Mutations in a minibinder against a bacterial NifU family protein

The target was a bacterial SUF system NifU family Fe-S cluster assembly protein.

Target sequence: MSERSPIDALYREVILDHHRHPRNFGPLEGADALVEGYNPLCGDRVEIGVKIEGGKLKDCRFKGEGCSICMSSASMMTEELIGREVAEVQETVDGFRALLKGEECPLAVEGDLESLVGVRNFPVRIKCALLPWTTLNDALAQVRGAKV

Starting binder sequence: SYAERFRGFSRREFRLAFFRRFRAENEALYRRLVAEGDPGNARTIRELERDIERLSRRIARLQ

Here is the predicted structure of the unmutated complex.
Amino acid sequence: MSERSPIDALYREVILDHHRHPRNFGPLEGADALVEGYNPLCGDRVEIGVKIEGGKLKDCRFKGEGCSICMSSASMMTEELIGREVAEVQETVDGFRALLKGEECPLAVEGDLESLVGVRNFPVRIKCALLPWTTLNDALAQVRGAKV
Amino acid sequence: SYAERFRGFSRREFRLAFFRRFRAENEALYRRLVAEGDPGNARTIRELERDIERLSRRIARLQ
């Protein structure tokens, strides 16, 4: 029970901002992969489109219907990861998953993503926060399979 | 930056808006899972009850 820091309050405001003003929301023309993720418990659905160029995530967009945690997580994910090397993206996905599950994680979470760390205190919503990230991993795996 | 995006909002009002939305989302999920009656959701239902209660207390303190 340690959600009383000023940082925790600020991060909750960031979550609402991403939910109300989602970044990179919408279709991705000519996506290299387009994958849907679904959480049967809460009914969240997210669709992630990616473009990979030169080993980097050149573009990433999402659509979907879901709770504020899932939608804000998708928005934050796209904003943080566009432009990064695919290997770095995959490391960040794995690290974020470990962090939310309370596992040891060497990954330093920066920026708006820090606002989601408190989701650990609401276990039912951990899968909501992770759904866009696991869906992104599936999209990246699909691109690797198609290009090899 | 965060600071620029939140300028002009009361921190209390913004937090209250988030907590009310989040509670409403958890209440809706709670009602759906209870109505489905699947024993496999028993732990999740208990977790939702706890989360709704915590959110209700925080909302009350901010009002």

All structures and changes in binding described here were computed, and none was measured in the laboratory.

The first mutant changed Y to R at position 2, F to H at position 14 and R to S at position 32, and was expected to reduce affinity. In binder helix 1, Y2 had lain against target V14 and hydrogen-bonded to target D112, whereas R2 had no stable partner. In helix 2, H14 gave up the phenylalanine's contact with target E13, and the short S32 lost a hydrogen bond to the target's L41 backbone. The starting design remained the parent.

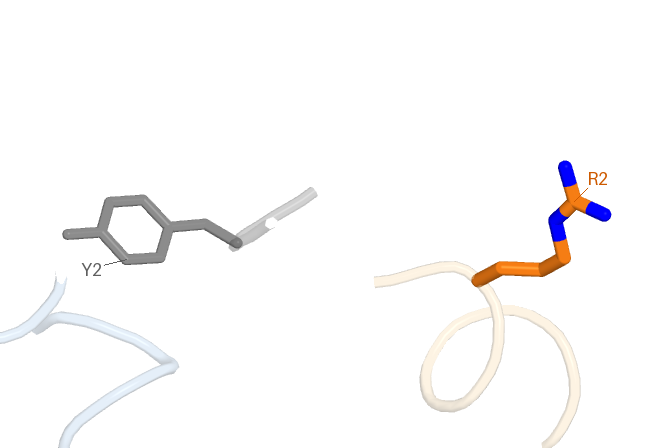
Y to R at position 2, with no target residue near enough to draw; close-ups show old side chains in gray, new ones in orange and target residues in blue. Dashes in these pictures mark polar contacts in a single prediction; the text follows the consensus of the predictions, so the two can differ.

Mutating R to Y at position 11, L to F at position 48 and R to V at position 54 had a strongly negative predicted effect. In binder helix 3, L48 had rested on target V124 and R54 had hydrogen-bonded to the target's N121 backbone, while R11 in helix 2 only grazed target E13. The mutant could not be placed reliably, so the cause remained unclear.

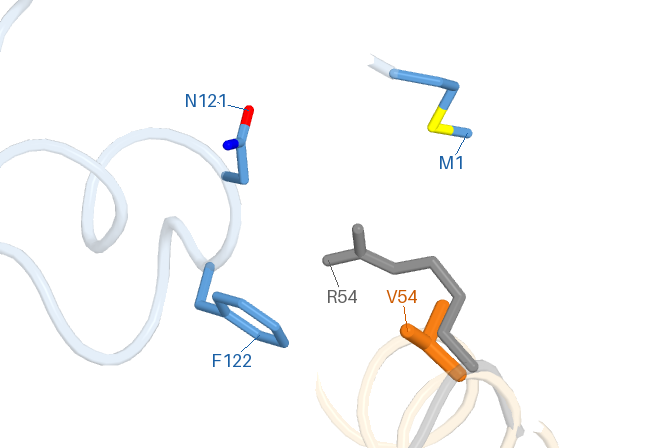
R to V at position 54, overlaid on the parent's pose, with target M1, N121 and F122.

R to F at position 5, F to Y at position 6 and E to K at position 25 were together expected to reduce affinity sharply, and the modelled pose was uncertain. Binder R5 had formed a salt bridge with target D17, which F6 also touched. Binder E25, in helix 2, had accepted hydrogen bonds from the side chain and backbone of target S68. Lysine cannot accept such bonds, making it a plausible culprit alongside the loss of R5.

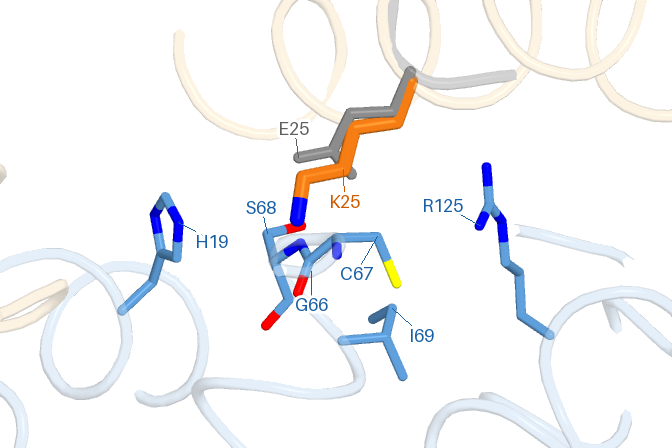
E to K at position 25, overlaid on the parent's pose, with target C67, S68, I69 and R125.

For F to Y at position 6, F to L at position 14 and R to M at position 54, the predicted effect was positive. Binder Y6 kept its ring against target D17, and its hydroxyl allowed a new hydrogen bond to that acid. Binder L14 preserved the contact with target E13. At position 54, the binder traded its hydrogen bond to target N121 for contact with target F122, an aromatic surface suited to a flexible, nonpolar methionine. This mutant became the parent.

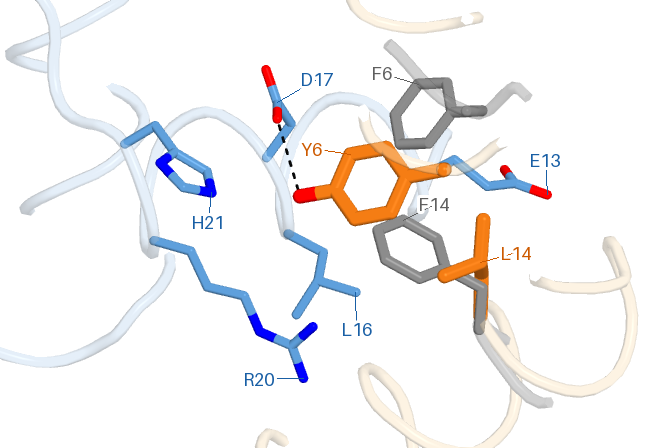
F to Y at position 6 and F to L at position 14, with target E13, L16 and D17.

Changing R to I at position 15 and R to E at position 58 was expected to enhance affinity. Binder R15, in helix 2, had lacked a consistent partner, whereas I15 settled against target R12, perhaps helped by the removal of a positive charge. In helix 3, E58 still touched target I7 but replaced a salt bridge to target D8 with a like-charge pairing, which did not explain the gain. Both mutations were carried forward.

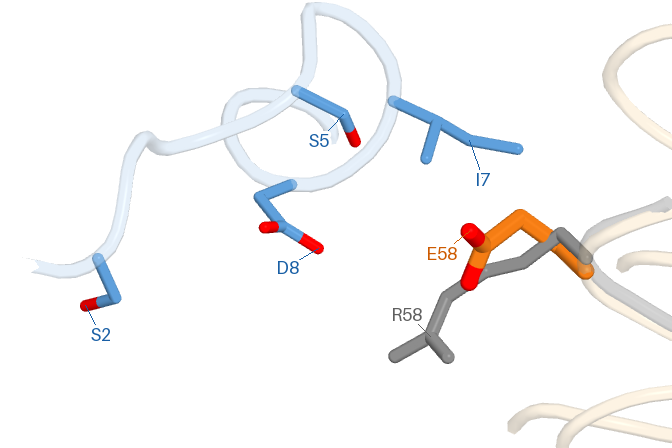
R to E at position 58, with target S5, I7 and D8.

Predicted affinity was essentially unchanged by R to E at position 43, E to D at position 47 and D to S at position 51, all in helix 3. Neither residue at binder position 43 engaged the target. The shorter D47 retained target P123 but lost V124, and S51 touched target F122 as the aspartate had. The parent was kept.

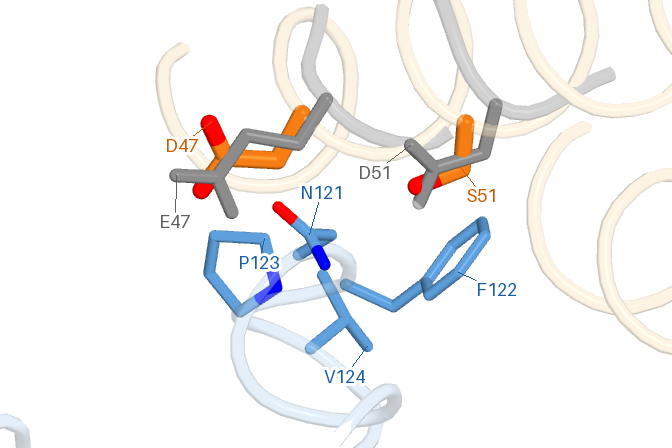
E to D at position 47 and D to S at position 51, with target F122, P123 and V124.

R to Q at position 21 with T to V at position 44 had a neutral predicted effect. Binder R21, in helix 2, had lain against and hydrogen-bonded to target H19, which Q21 only brushed. Binder V44, similar in shape to threonine, kept the contacts with target L41 and V124, suggesting that the hydroxyl was dispensable. Neither mutation was retained.

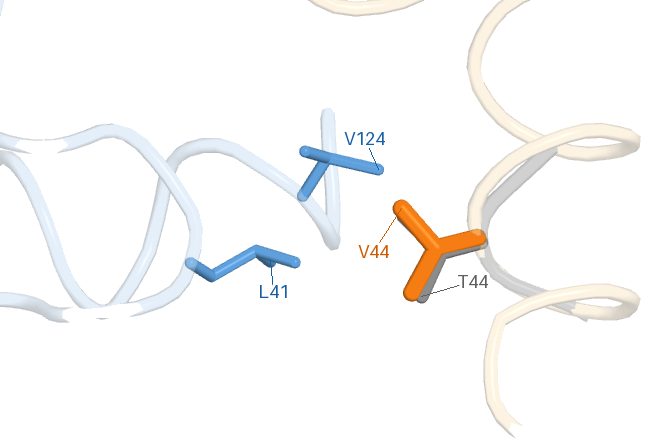
T to V at position 44, with target L41 and V124.

The mutant with Y to V at position 2, N to Y at position 41 and D to S at position 51 was expected to enhance affinity. Binder N41, in helix 3, had scarcely reached target L41, whereas the tyrosine ring lay against this hydrophobic loop residue. Binder V2 and S51 preserved contacts with target D17 and F122, respectively. Elsewhere, binder L14 gained target L16, F19 gained target L10, and R11 hydrogen-bonded to the target's Y11 backbone. Better cover of target L41 was a plausible contributor, although it was not tested alone. This mutant became the parent.

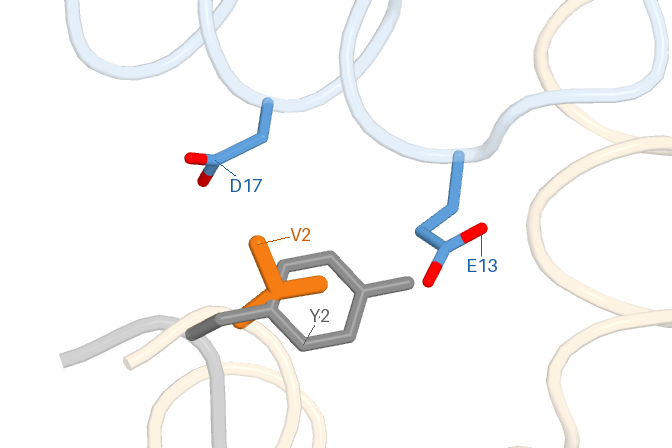
Y to V at position 2, with target E13 and D17.

No appreciable change in affinity was expected from A to I at position 17, R to Q at position 21 and E to D at position 47. The larger I17, in binder helix 2, reached target L16, and Q21 hydrogen-bonded to target H19. Binder D47 again lost target V124. The added hydrophobic contact brought no net benefit, and the parent stood.

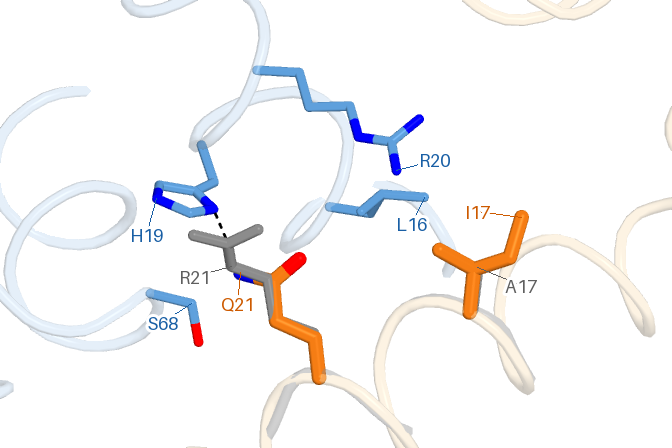
R to Q at position 21 and A to I at position 17, with target L16, H19, R20 and S68.

The predicted effect of G to A at position 40 and A to R at position 60 was negligible. Both sites lay in binder helix 3 and made no lasting contact with the target before or after mutation. Although alanine generally favors a helix more than glycine does, no advantage appeared, and the parent was kept.

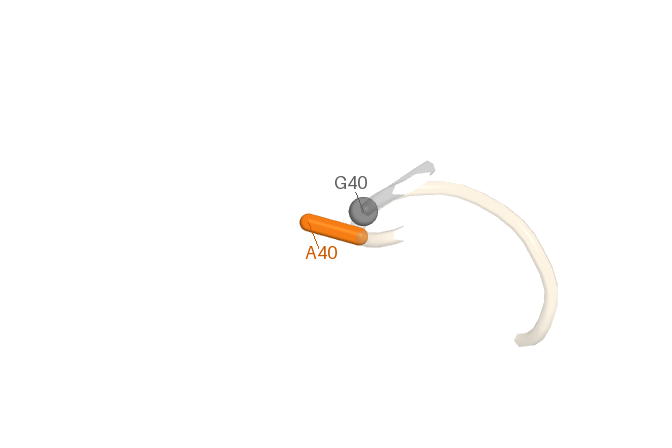
G to A at position 40, with no target residue near enough to draw.

I to V at position 15, F to L at position 19 and F to H at position 22, all in helix 2, were expected to reduce affinity greatly. Binder V15 shifted from target Y11 and R12 to A9. Binder F19 had covered target I7, L10 and Y11, but L19 met only R12. Binder H22 kept target I69 and F122 but lost R125, and binder M54 and E58 both lost target I7. Smaller or more polar side chains apparently filled this largely hydrophobic surface poorly.

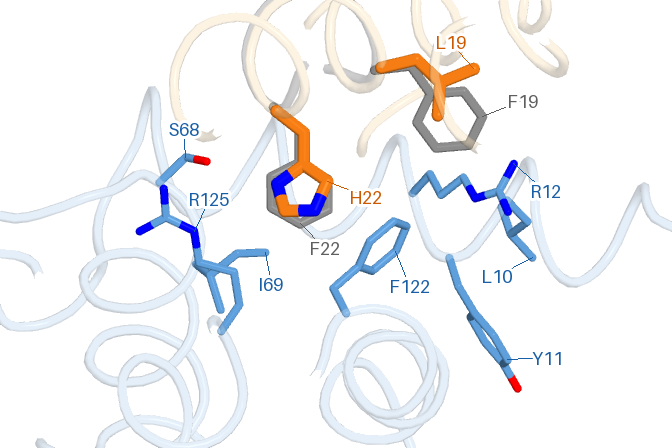
F to H at position 22 and F to L at position 19, with target L10, Y11, R12, I69, F122 and R125.

A strongly negative effect was also predicted for F to V at position 22 with E to Y at position 58. Binder F22 had spanned target I69, F122 and R125, whereas the small V22 hardly reached I69. In the current parent, E58 hydrogen-bonded to target S5 and Y11 and touched I7; Y58 exchanged these for contact with target P6. Either loss could have accounted for the result.

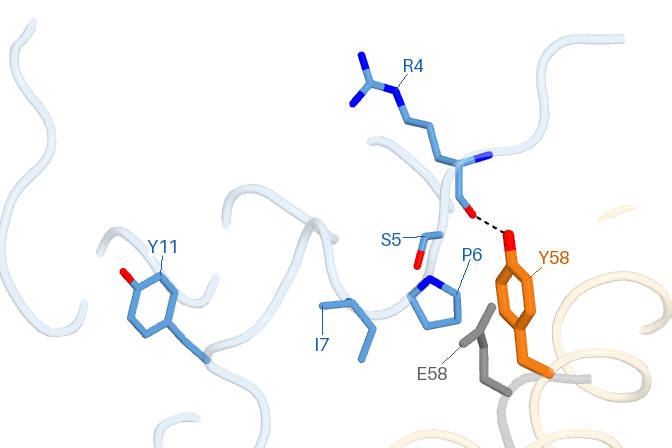
E to Y at position 58, with target S5, P6, I7 and Y11.

With R to M at position 21 and T to I at position 44, expected affinity stayed about level. Binder M21 touched target L16 and S68 as well as H19, and I44 touched target L41 as well as V124. Both positions seemed to accept nonpolar side chains without needing them, and the parent was unchanged.

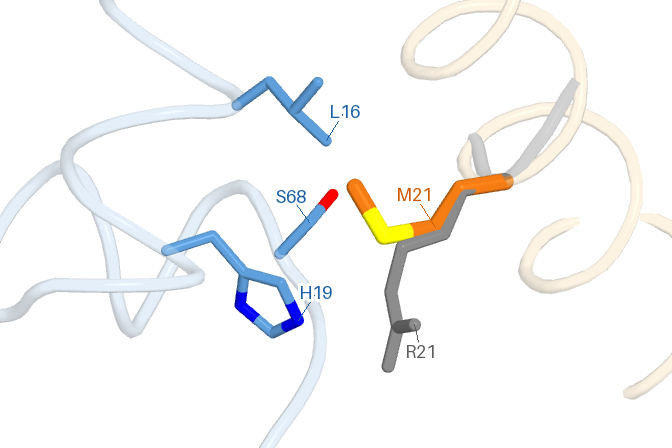
R to M at position 21, with target L16, H19 and S68.

Mutating E to D at position 13, R to Q at position 21 and M to I at position 54 made little predicted difference. Binder position 13, in helix 2, stayed clear of the target, and Q21 again hydrogen-bonded to target H19. Binder I54 met target I7 and F122 just as methionine did, suggesting that either hydrophobic residue could serve. None of these mutations was kept.

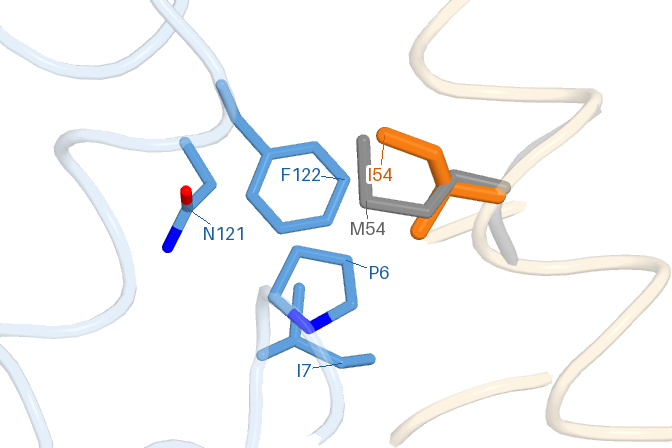
M to I at position 54, with target P6, I7, N121 and F122.

R to N at position 32 and E to R at position 47 were expected to leave affinity much the same. Binder N32 lost the hydrogen bond to the target's L41 backbone, which therefore appeared nonessential. Binder R47 touched target P123 and V124 as glutamate had, so the sign of the charge seemed unimportant there. The parent was retained.

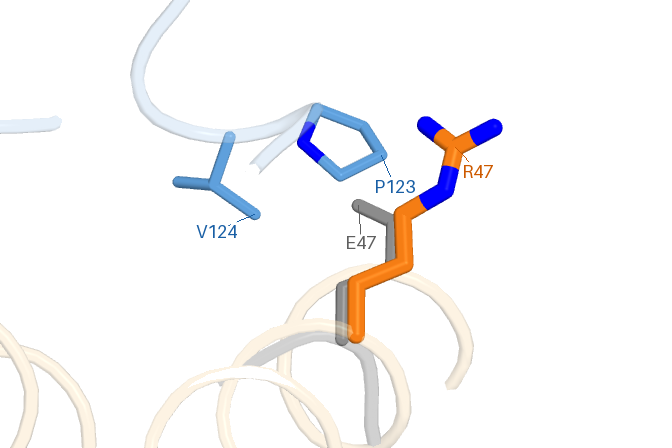
E to R at position 47, with target P123 and V124.

The predicted effect of R to K at position 11, I to L at position 15 and N to I at position 26 was strongly negative. Binder R11 had formed a salt bridge with target E13 and a hydrogen bond to the target's Y11 backbone, and I15 had rested on target Y11 and R12. Binder N26, in helix 2, had hydrogen-bonded to target R125, which an isoleucine side chain cannot do. No dependable pose emerged to show which change mattered.

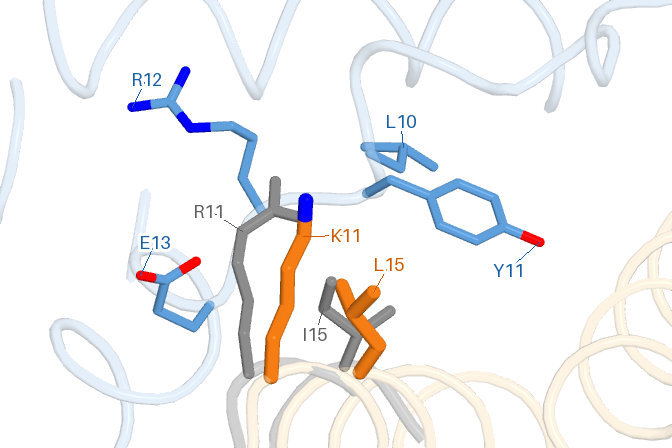
R to K at position 11 and I to L at position 15, overlaid on the parent's pose, with target L10, Y11, R12 and E13.

A large reduction in affinity was expected from V to Q at position 2, E to D at position 25 and E to F at position 47. Binder Q2 lost target D17, but D25 kept the hydrogen bonds to target S68 and R125, and F47 still touched target P123 and V124. These local changes hardly explained so large a drop. However, binder F19 lost target L10 and Y11, and R11 lost its bond to target Y11. The shorter aspartate may have drawn helix 2 out of position.

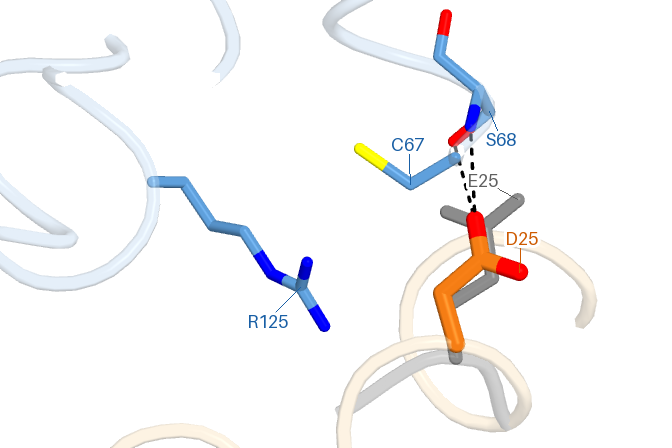
E to D at position 25, with target C67, S68 and R125.

I to L at position 15, R to E at position 21 and S back to D at position 51 had a negative predicted effect. Binder E21 gained a hydrogen bond to target H19 and a salt bridge with target R20, while D51 still touched target F122. However, binder L15 lost target Y11, R11 lost its hydrogen bond to that residue, and F18 slid from target I69 to L10 and R12. The new salt bridge apparently failed to offset this rearrangement.

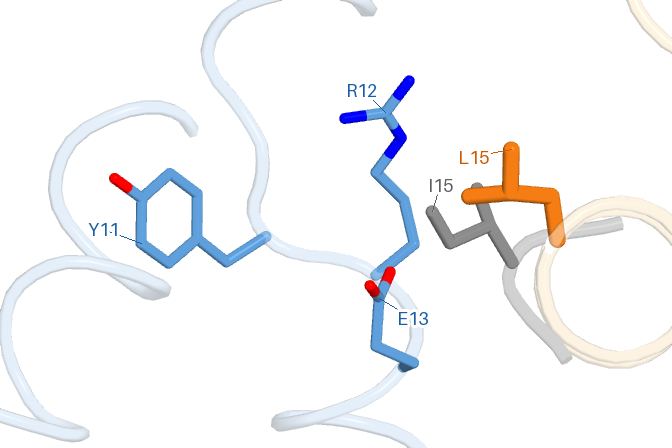
I to L at position 15, with target Y11, R12 and E13.

F to K at position 22, N to Y at position 26 and L to D at position 29 were expected to reduce affinity severely, and no credible pose was obtained. The mutations put a positive charge where binder F22 had met target I69, F122 and R125, and a bulky ring where N26 had bonded to target R125. They also put an acid where L29 had covered target C42. Charges at formerly nonpolar contacts were probably unfavorable.

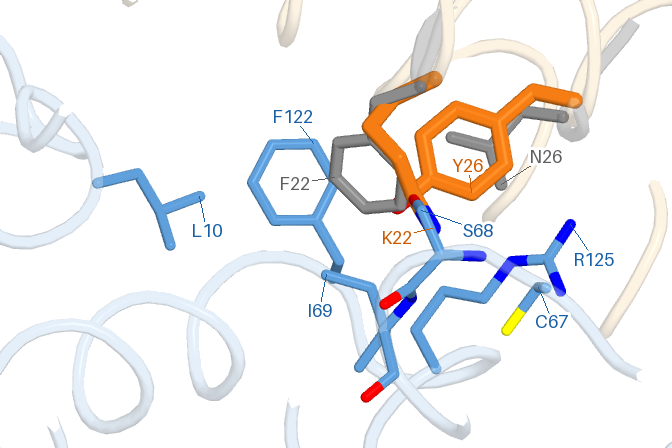
F to K at position 22 and N to Y at position 26, overlaid on the parent's pose, with target C67, S68, I69, F122 and R125.

The best design was thus the eighth mutant, which had a confidently modelled interface and far better predicted affinity than the start. Its accumulated mutations gave V2, Y6, L14, I15, Y41, S51, M54 and E58.

Final binder sequence: SVAERYRGFSRRELILAFFRRFRAENEALYRRLVAEGDPGYARTIRELERSIEMLSREIARLQ

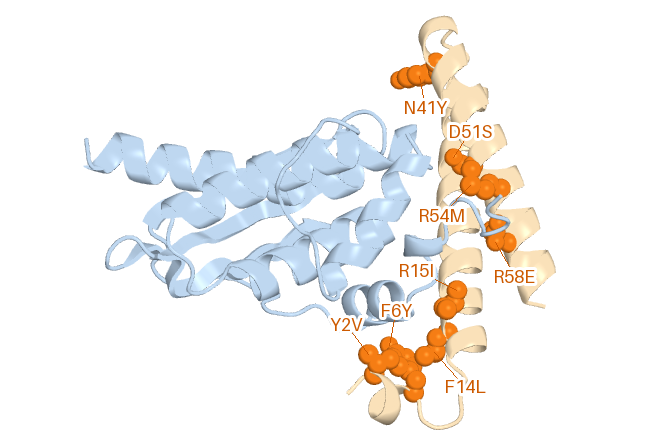
The final complex, with the target in pale blue, the binder in pale orange and side chains that differ from the start as orange spheres.

The predictions favored a hydrophobic face on binder helix 2, with F22 against target I69, F122 and R125, F19 against target I7, L10 and Y11, and I15 against target Y11 and R12. They also favored nonpolar cover of target C42 by binder L29, target L41 by L33 and Y41, and target F122 by methionine or isoleucine at position 54. Among polar contacts, the best design paired binder E25 with target S68, N26 with target R125, R11 with target Y11 and E13, E58 with target S5 and Y11, and R5 and Y6 with target D17.

Binder positions 21, 44 and 47 accepted several side chains, and extra contacts at positions 17, 21 and 44 brought no predicted gain. Because mutations were always combined, individual roles remained inferences. On that basis, the predictions argued against smaller, polar or charged replacements for binder F22, against replacing I15, F19, E25 or N26, and against changes that loosened the binder's hold on target Y11.